# Shaping a nanobody against a RelE/StbE family toxin

The target is a RelE/StbE family addiction module toxin: MAYEIIWQPRATNAAVRFLQEDPQGLAAVYEAVDALGEDPRPRGSFAFGSTDIRRLHVGDYRVLYVIEEAVIRIIVTSLGRVPG

The starting nanobody, numbered sequentially along its chain: EVQLLESGGGEVQPGGSLRLSCAASGFTLSPNMMSWYRQAPGKQREWVSTIIGKSLALYAESVKGRFTISRDNAKNTLYLQMSSLRAEDTAVYYCAKLPKRSSPVSNEGNFYWGQGTLVTVKP

Folding the sequences together gives this model.
């Protein structure tokens, strides 16, 4: 069963900015995040304090998310972009 | 041929509601980034809302909390539910298909736009 993916306001506010600056990059971020529904801990995802708090790397983007296994849900908590 | 056809515009009193529809043909909505834009008389076209896939909807600050973007994949139709309408929401509203991620940086030639539907909020 695929995990439900919920984006928190901090992450969506960042996505709005990146939509204006780099819409193609945001599309890549979305595809990678959507894939977490089938595979919550893929290659390119790293533990960030615990195995359930993760950072996903998508090009220059970093996605912080939490896996809520008991309710089969992923919470996207923040989205950032790092220098190359 | 990609075609986008907006409908649902009209006149409404302040505080009222309308639902705009955008019927798409020539492509499948679900894998694409879909947006609403609007253009008031004498102003530049401005971004209103974008939906990406099934889980991400984004809004301009001016409409957040009042407008909801959605889509019905079975009908291949994009929606914009507008509530708490204000005079400043008066504009022609356009449905747009944004370019796919897989290629070089897009330009204006890679956007597809509908003909627009007029929303008038009477003062």
């Amino acid at each position: 069963m695929a995990y439900e993916i919920i984006w928190q306001p901090r992450a969506t506010n960042a996505a709005v900015r990146f939509l204006q600056e780099d819409p193609q990059g945001l599309a890549a971020v979305y595809e990678a995040v959507d894939a977490l529904g089938e595979d919550p801990r893929p290659r390119g995802s790293f533990a960030f304090g615990s195995t359930d708090i993760r950072r996903l790397h998508v090009g220059d983007y970093r996605v912080l998310y939490v896996i809520e296994e008991a309710v089969i849900r992923i919470i996207v908590t923040s989205l950032g972009r790092v220098p190359g | 041929e990609v075609q986008l056809l907006e409908s649902g515009g009209g006149e409404v009193q302040p505080g009222g509601s309308l639902r705009l529809s955008c019927a798409a043909s020539g492509f499948t909505l679900s894998p694409n980034m879909m947006s609403w834009y609007r253009q008031a008389p004498g102003k530049q076209r401005e971004w209103v809302s974008t939906i990406i896939g099934k889980s991400l909807a984004l809004y301009a600050e001016s409409v957040k909390g009042r407008f909801t973007i959605s889509r019905d994949n079975a009908k291949n139709t994009l929606y914009l539910q507008m509530s708490s309408l204000r005079a400043e929401d008066t504009a022609v509203y356009y449905c747009a298909k944004l370019p796919k991620r897989s290629s070089p940086v897009s330009n204006e030639g890679n956007f597809y736009w509908g003909q627009g539907t007029l929303v008038t909020v009477k003062p």

All structures and effects on binding here are a model's predictions, presumably sensible but not measured.

## CDR1, CDR2 and the target's aromatic patch

The first trial changes methionine 33 to isoleucine and lysine 54 to phenylalanine, and it scores far below the starting design, which remains the incumbent, or best design so far. Originally, Met33 in CDR1 rests against the target's Ala27, while Lys54 in CDR2 makes a backbone hydrogen bond to target Tyr30 and a salt bridge with target Asp34. The variant cannot be placed reliably on the toxin. Losing either methionine's flexible reach or lysine's charge could be responsible.

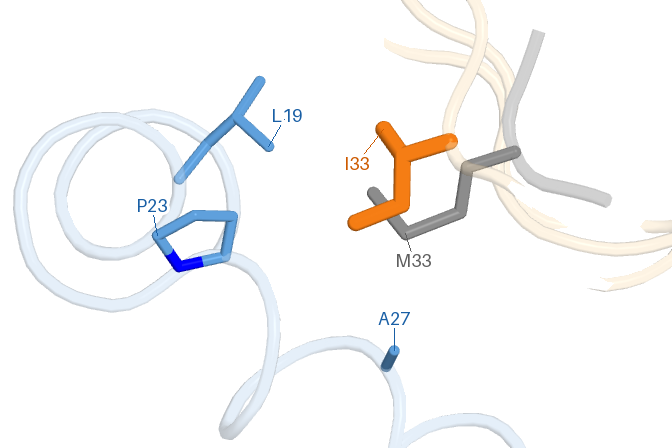
Methionine 33 to isoleucine, with the old side chain in gray, the new one in orange, and target Leu19, Pro23 and Ala27 in blue. Only one of the repeated predictions is pictured each time, with dashes for its possible hydrogen bonds; only those that persist from model to model count as bonds in the text.

Changing leucine 56 to phenylalanine and asparagine 107 to isoleucine gives a better predicted binder, which becomes the incumbent. Like the leucine, Phe56 lies against target Trp7 and Tyr30, whose rings may favor an aromatic partner. In CDR3, Asn107 has no lasting contact, whereas the nonpolar Ile107 reaches target Pro23. Binder Trp47 also gains contact with target Gln20, and binder Leu98 with Pro23. In exchange, the binder loses the hydrogen bonds from Lys54 to target Tyr30 and from Lys64 to target Asn13, along with Leu58's contact with target Thr12. Improved packing may outweigh these losses, but neither replacement can be credited alone.

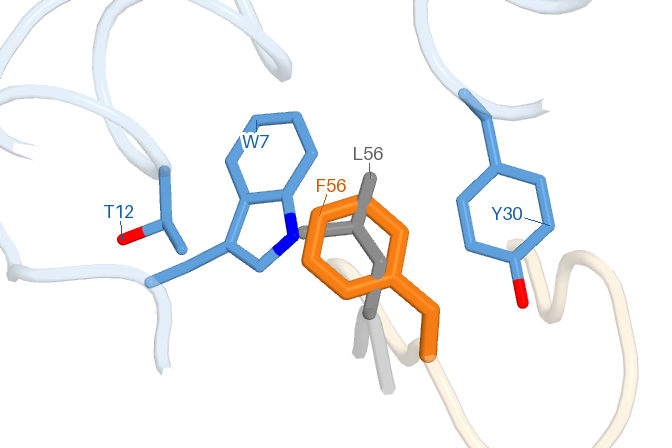
Leucine 56 to phenylalanine, beside target Trp7, Thr12 and Tyr30.

With phenylalanine 56 to isoleucine and leucine 98 to aspartate, the design badly underperforms the incumbent in silico. No dependable arrangement of the complex emerges. Isoleucine removes the ring that meets target Trp7 and Tyr30, and aspartate puts a charge where Leu98 covers target Pro23. Burying a charge against a nonpolar ring is usually costly, though either change might do the damage.

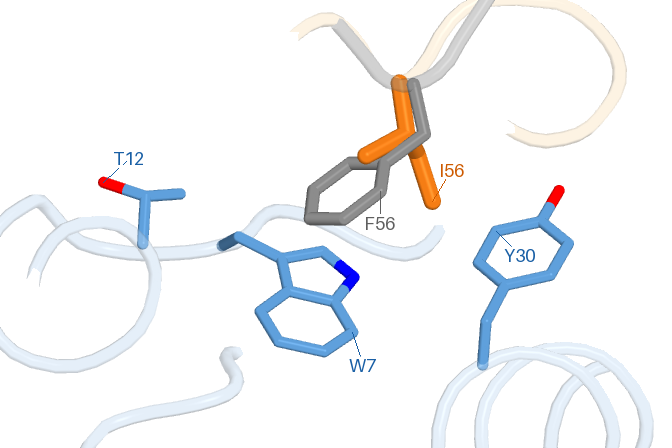
Phenylalanine 56 to isoleucine, overlaid on the earlier design's pose near target Trp7, Thr12 and Tyr30.

The next trial pairs threonine 50 to methionine with tyrosine 59 to valine, and the result is far inferior by the score. In the incumbent's CDR2, Thr50 sits against target Leu19 and Tyr59 only grazes target Val16. The variant's position on the target is uncertain. Methionine may be too long for the space by Leu19, or the loop may need the support of the tyrosine.

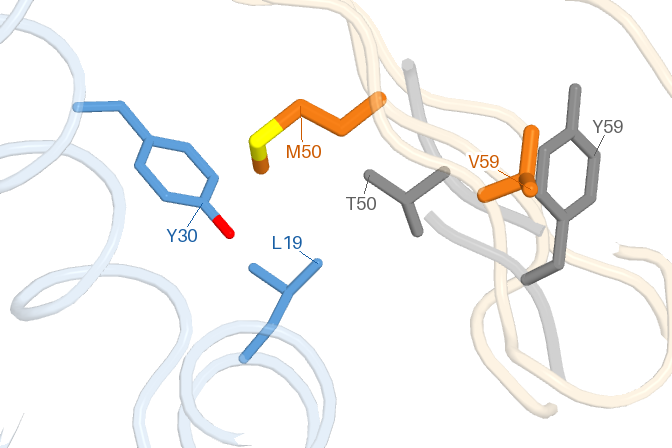
Threonine 50 to methionine and tyrosine 59 to valine, with target Leu19 and Tyr30.

A design carrying glycine 53 to phenylalanine and tyrosine 59 to tryptophan is expected to be a much weaker binder. Both original residues lie at the margin, Gly53 brushing target Tyr30 and Tyr59 brushing target Val16, yet the variant has no convincing docked structure. Added bulk at either site could disturb CDR2, but such light contacts do not settle the cause.

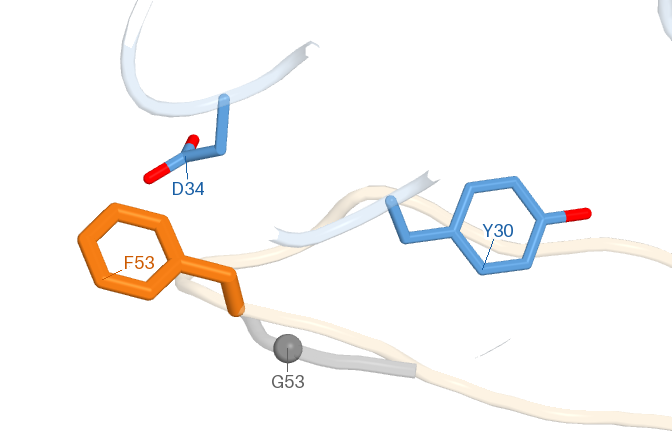
Glycine 53 to phenylalanine, near target Tyr30 and Asp34.

## Around the helix bearing target Pro23 and Ala27

Changing valine 105 to serine scores about level with the incumbent and is not kept. Neither side chain at this CDR3 position holds a contact with the toxin. Elsewhere, binder Pro99 settles against target Gln24 and binder Lys100 forms a salt bridge with target Glu31, while binder Leu98 leaves target Pro23. The rearrangement brings no clear net benefit.

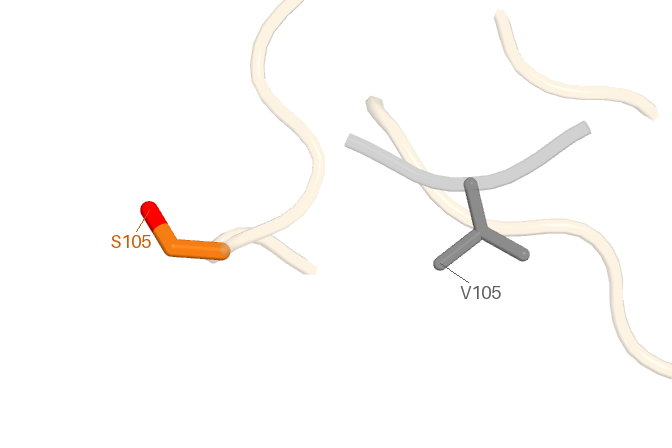
Valine 105 to serine, with the old binder overlaid on the new pose and no target residue close enough to draw.

Methionine 33 to serine, tried alone, makes a far poorer predicted binder. In the incumbent, Met33 spans target Leu19 and Ala27, and with serine the model finds no trustworthy fit. A short polar side chain presumably cannot cover this hydrophobic surface. Here the loss can be assigned to position 33, which suggests that it also contributes to the first trial's result.

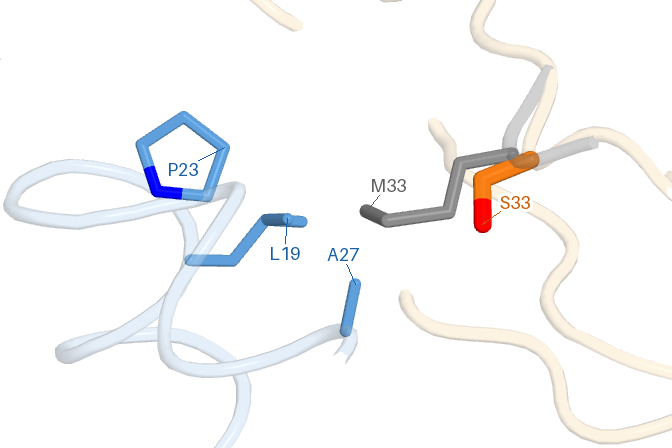
Methionine 33 to serine, overlaid on the earlier design's pose beside target Leu19, Pro23 and Ala27.

Together, lysine 54 to methionine and isoleucine 107 to tryptophan score far below the incumbent. Beforehand, Lys54 only skims target Tyr30 and Ile107 leans on target Pro23; afterwards, the complex is too uncertain to read. Tryptophan may be too large for the space beside Pro23, although the lost lysine charge cannot be ruled out.

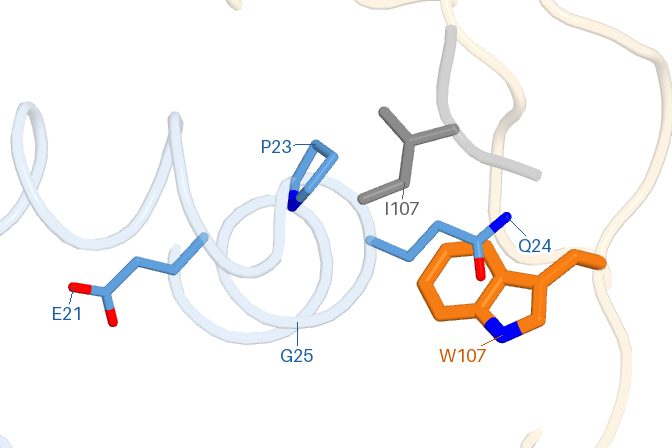
Isoleucine 107 to tryptophan, overlaid on the earlier design's pose near target Glu21, Pro23, Gln24 and Gly25.

The replacement of arginine 101 to tyrosine underperforms in silico. Arg101 in CDR3 makes glancing contact with target Gln24. The tyrosine also reaches target Ala27 and Glu31, but all its contacts are faint, and binder Leu98 loses its packing against target Pro23. That loss, or the removal of a positive charge near the acidic Glu31, may explain the decline.

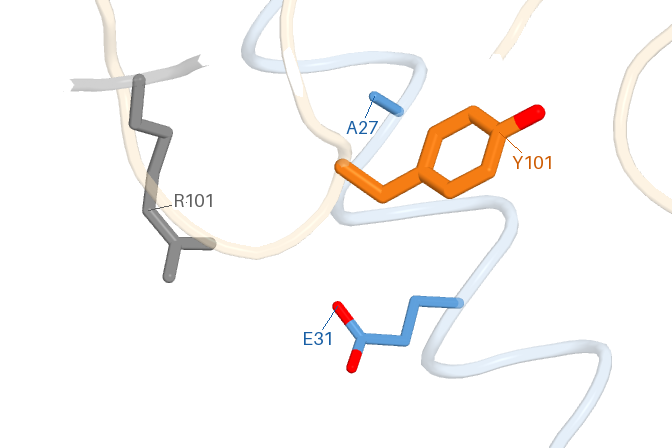
Arginine 101 to tyrosine, with the old binder overlaid on the new pose beside target Ala27 and Glu31.

Isoleucine 107 to valine is roughly equivalent by the score, so the incumbent keeps isoleucine. Valine is one carbon smaller and no longer stays in touch with target Pro23. This particular contact therefore seems to contribute little by itself.

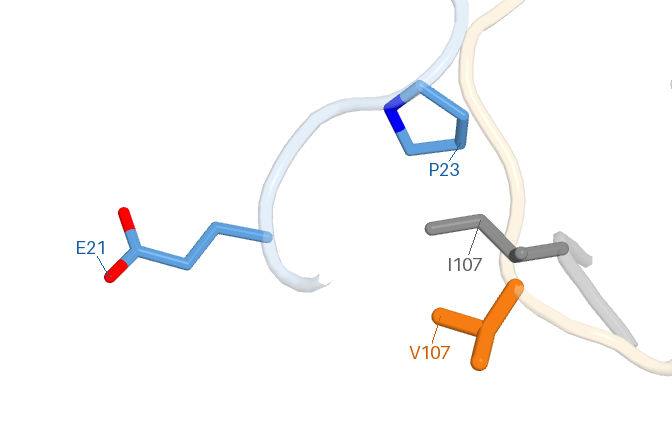
Isoleucine 107 to valine, beside target Glu21 and Pro23.

## The CDR2 rim and the loop facing target Gln24

Changing tyrosine 59 to leucine yields a poorer predicted binder. Both residues just brush target Val16, so the contacts do not explain the difference. Tyr59 may help support the nanobody's own structure, an inference that also fits the paired trials placing valine or tryptophan here.

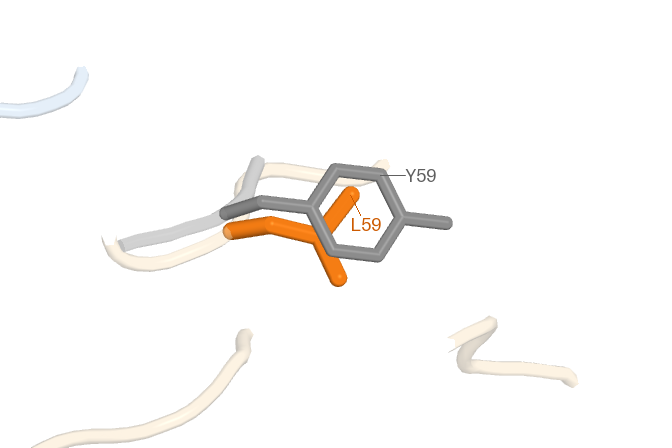
Tyrosine 59 to leucine, with no target residue close enough to draw.

With proline 99 to aspartate, the design outperforms the incumbent in silico and takes its place. Pro99 hardly meets target Gln24, whereas Asp99 makes a backbone hydrogen bond to it. More of CDR3 engages as well: Lys100 forms a salt bridge with target Glu31, and Asn110 both lies against target Pro23 and hydrogen bonds to Gln24. Proline restricts the backbone and lacks an amide hydrogen, so its removal may matter more than the arrival of a negative charge.

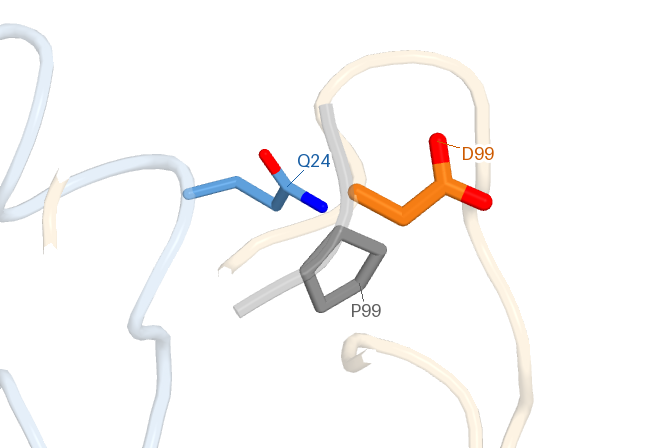
Proline 99 to aspartate, beside target Gln24.

Serine 55 to aspartate scores about the same as the new incumbent and is set aside. Neither residue at this CDR2 position engages the target steadily, so the added charge probably stays in water.

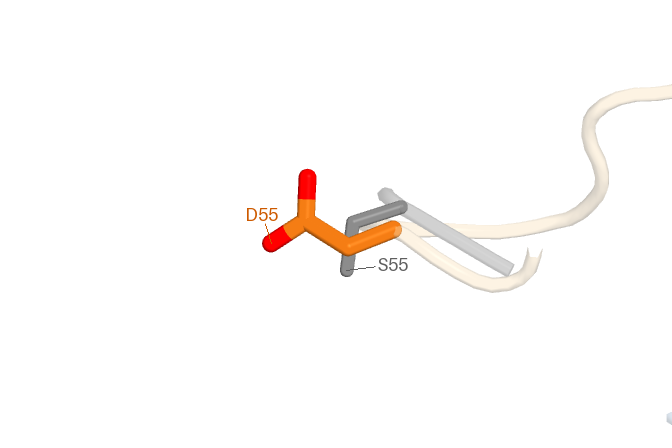
Serine 55 to aspartate, with no target residue near enough to show.

Combining aspartate 99 to asparagine with isoleucine 107 to valine gives a comparable predicted binder, and the incumbent stands. Asn99 retains the backbone hydrogen bond to target Gln24, supporting the idea that the charge is dispensable. In the incumbent, Ile107 now rests on target Glu21, while Val107 meets both Glu21 and Pro23. Binder Ser102 gains a hydrogen bond to Gln24, without an evident overall advantage.

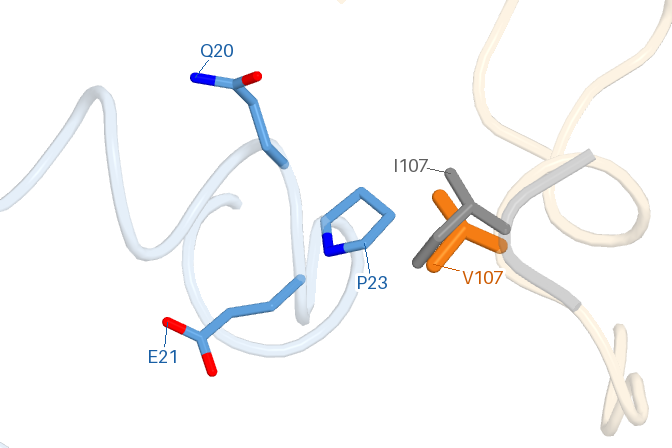
Isoleucine 107 to valine, among target Gln20, Glu21 and Pro23.

The next trial changes isoleucine 52 to leucine, glycine 53 to tyrosine and aspartate 99 to leucine, and it roughly ties with the incumbent, which is retained. Leu52 preserves the packing against target Tyr30. Where glycine only grazes Tyr30, Tyr53 makes a backbone hydrogen bond to it and lies against target Asp34. Binder Lys54 gains packing and a salt bridge with Asp34, while binder Lys100 loses its bridge to target Glu31, so gains and losses may cancel. Even Leu99 keeps the backbone bond to target Gln24. An aromatic residue evidently fits at position 53 in this setting, so bulk there is not enough to explain the earlier trial with phenylalanine.

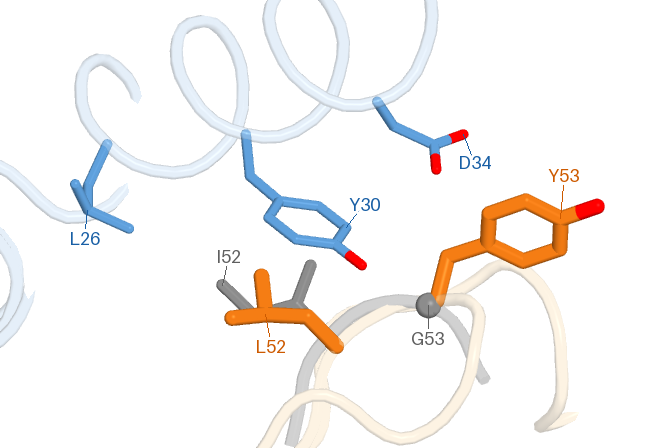
Isoleucine 52 to leucine and glycine 53 to tyrosine, with target Leu26, Tyr30 and Asp34.

## Loop positions outside the contact surface

Leucine 29 to isoleucine leaves the score essentially unchanged and is not carried forward. This CDR1 position has no persistent contact with the toxin before or after, and the two side chains are similar in size and hydrophobicity.

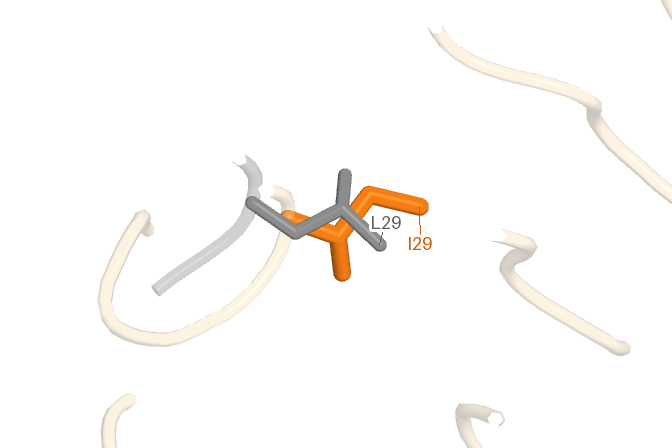
Leucine 29 to isoleucine, with no target residue close enough to draw.

A design with serine 55 to asparagine, alanine 57 to lysine and valine 105 to serine is expected to be a stronger binder and becomes the incumbent. None of these positions touches the target consistently in either design, so direct contacts offer no explanation. The more polar surface might alter loop conformation or longer-range electrostatics. Ser105 alone is neutral in an earlier background, but its share here cannot be separated from those of Asn55 and Lys57.

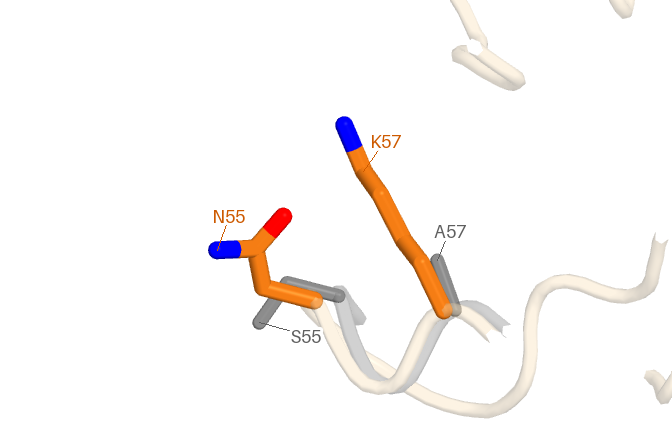
Serine 55 to asparagine and alanine 57 to lysine, with no target residue near enough to show.

## The interface as a whole

The best design overall carries Asn55, Phe56, Lys57, Asp99, Ser105 and Ile107. It scores far above the starting nanobody, and its interface is predicted with confidence.

Its sequence is: EVQLLESGGGEVQPGGSLRLSCAASGFTLSPNMMSWYRQAPGKQREWVSTIIGKNFKLYAESVKGRFTISRDNAKNTLYLQMSSLRAEDTAVYYCAKLDKRSSPSSIEGNFYWGQGTLVTVKP

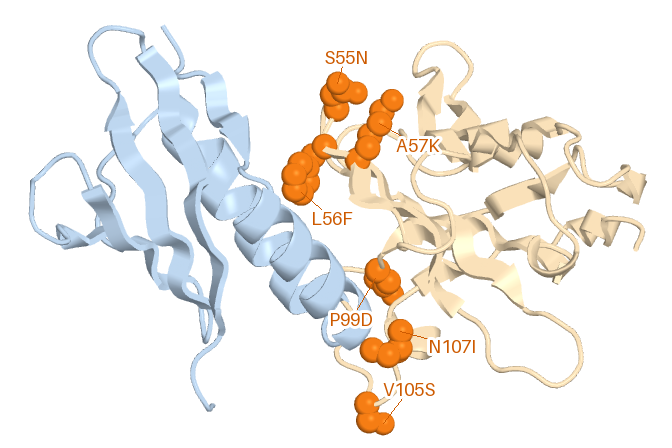
The final complex, with the target in pale blue, the binder in pale orange and the side chains that differ from the start as orange spheres.

The predictions favor a binder that covers the target's helical face with mostly nonpolar side chains. Long, flexible Met33 over target Leu19 and Ala27 has the clearest support. Aromatic Phe56 suits target Trp7 and Tyr30, though it is never tested alone, and either isoleucine or leucine at binder position 52 meets Tyr30. Binder Trp47, Thr50 and Leu58 together cover target Ala15, Val16, Leu19 and Gln20, while binder Leu98 and Phe111 cover target Pro23. The case for these rests mainly on their modelled contacts.

Around target Gln24, the predictions favor hydrogen bonds from CDR3, made by residue 99, Ser102 and Asn110. Position 99 appears to need a backbone free of proline more than any particular side chain. Isoleucine and valine both serve at binder position 107, and the salt bridge from Lys100 to target Glu31 seems optional.

The predictions disfavor serine at binder position 33, leucine in place of Tyr59 and tyrosine in place of Arg101. With less certainty, because each comes paired with another replacement, they also argue against isoleucine at 33 or 56, methionine at 50, a hydrophobic residue at 54, aspartate at 98 and tryptophan at 107.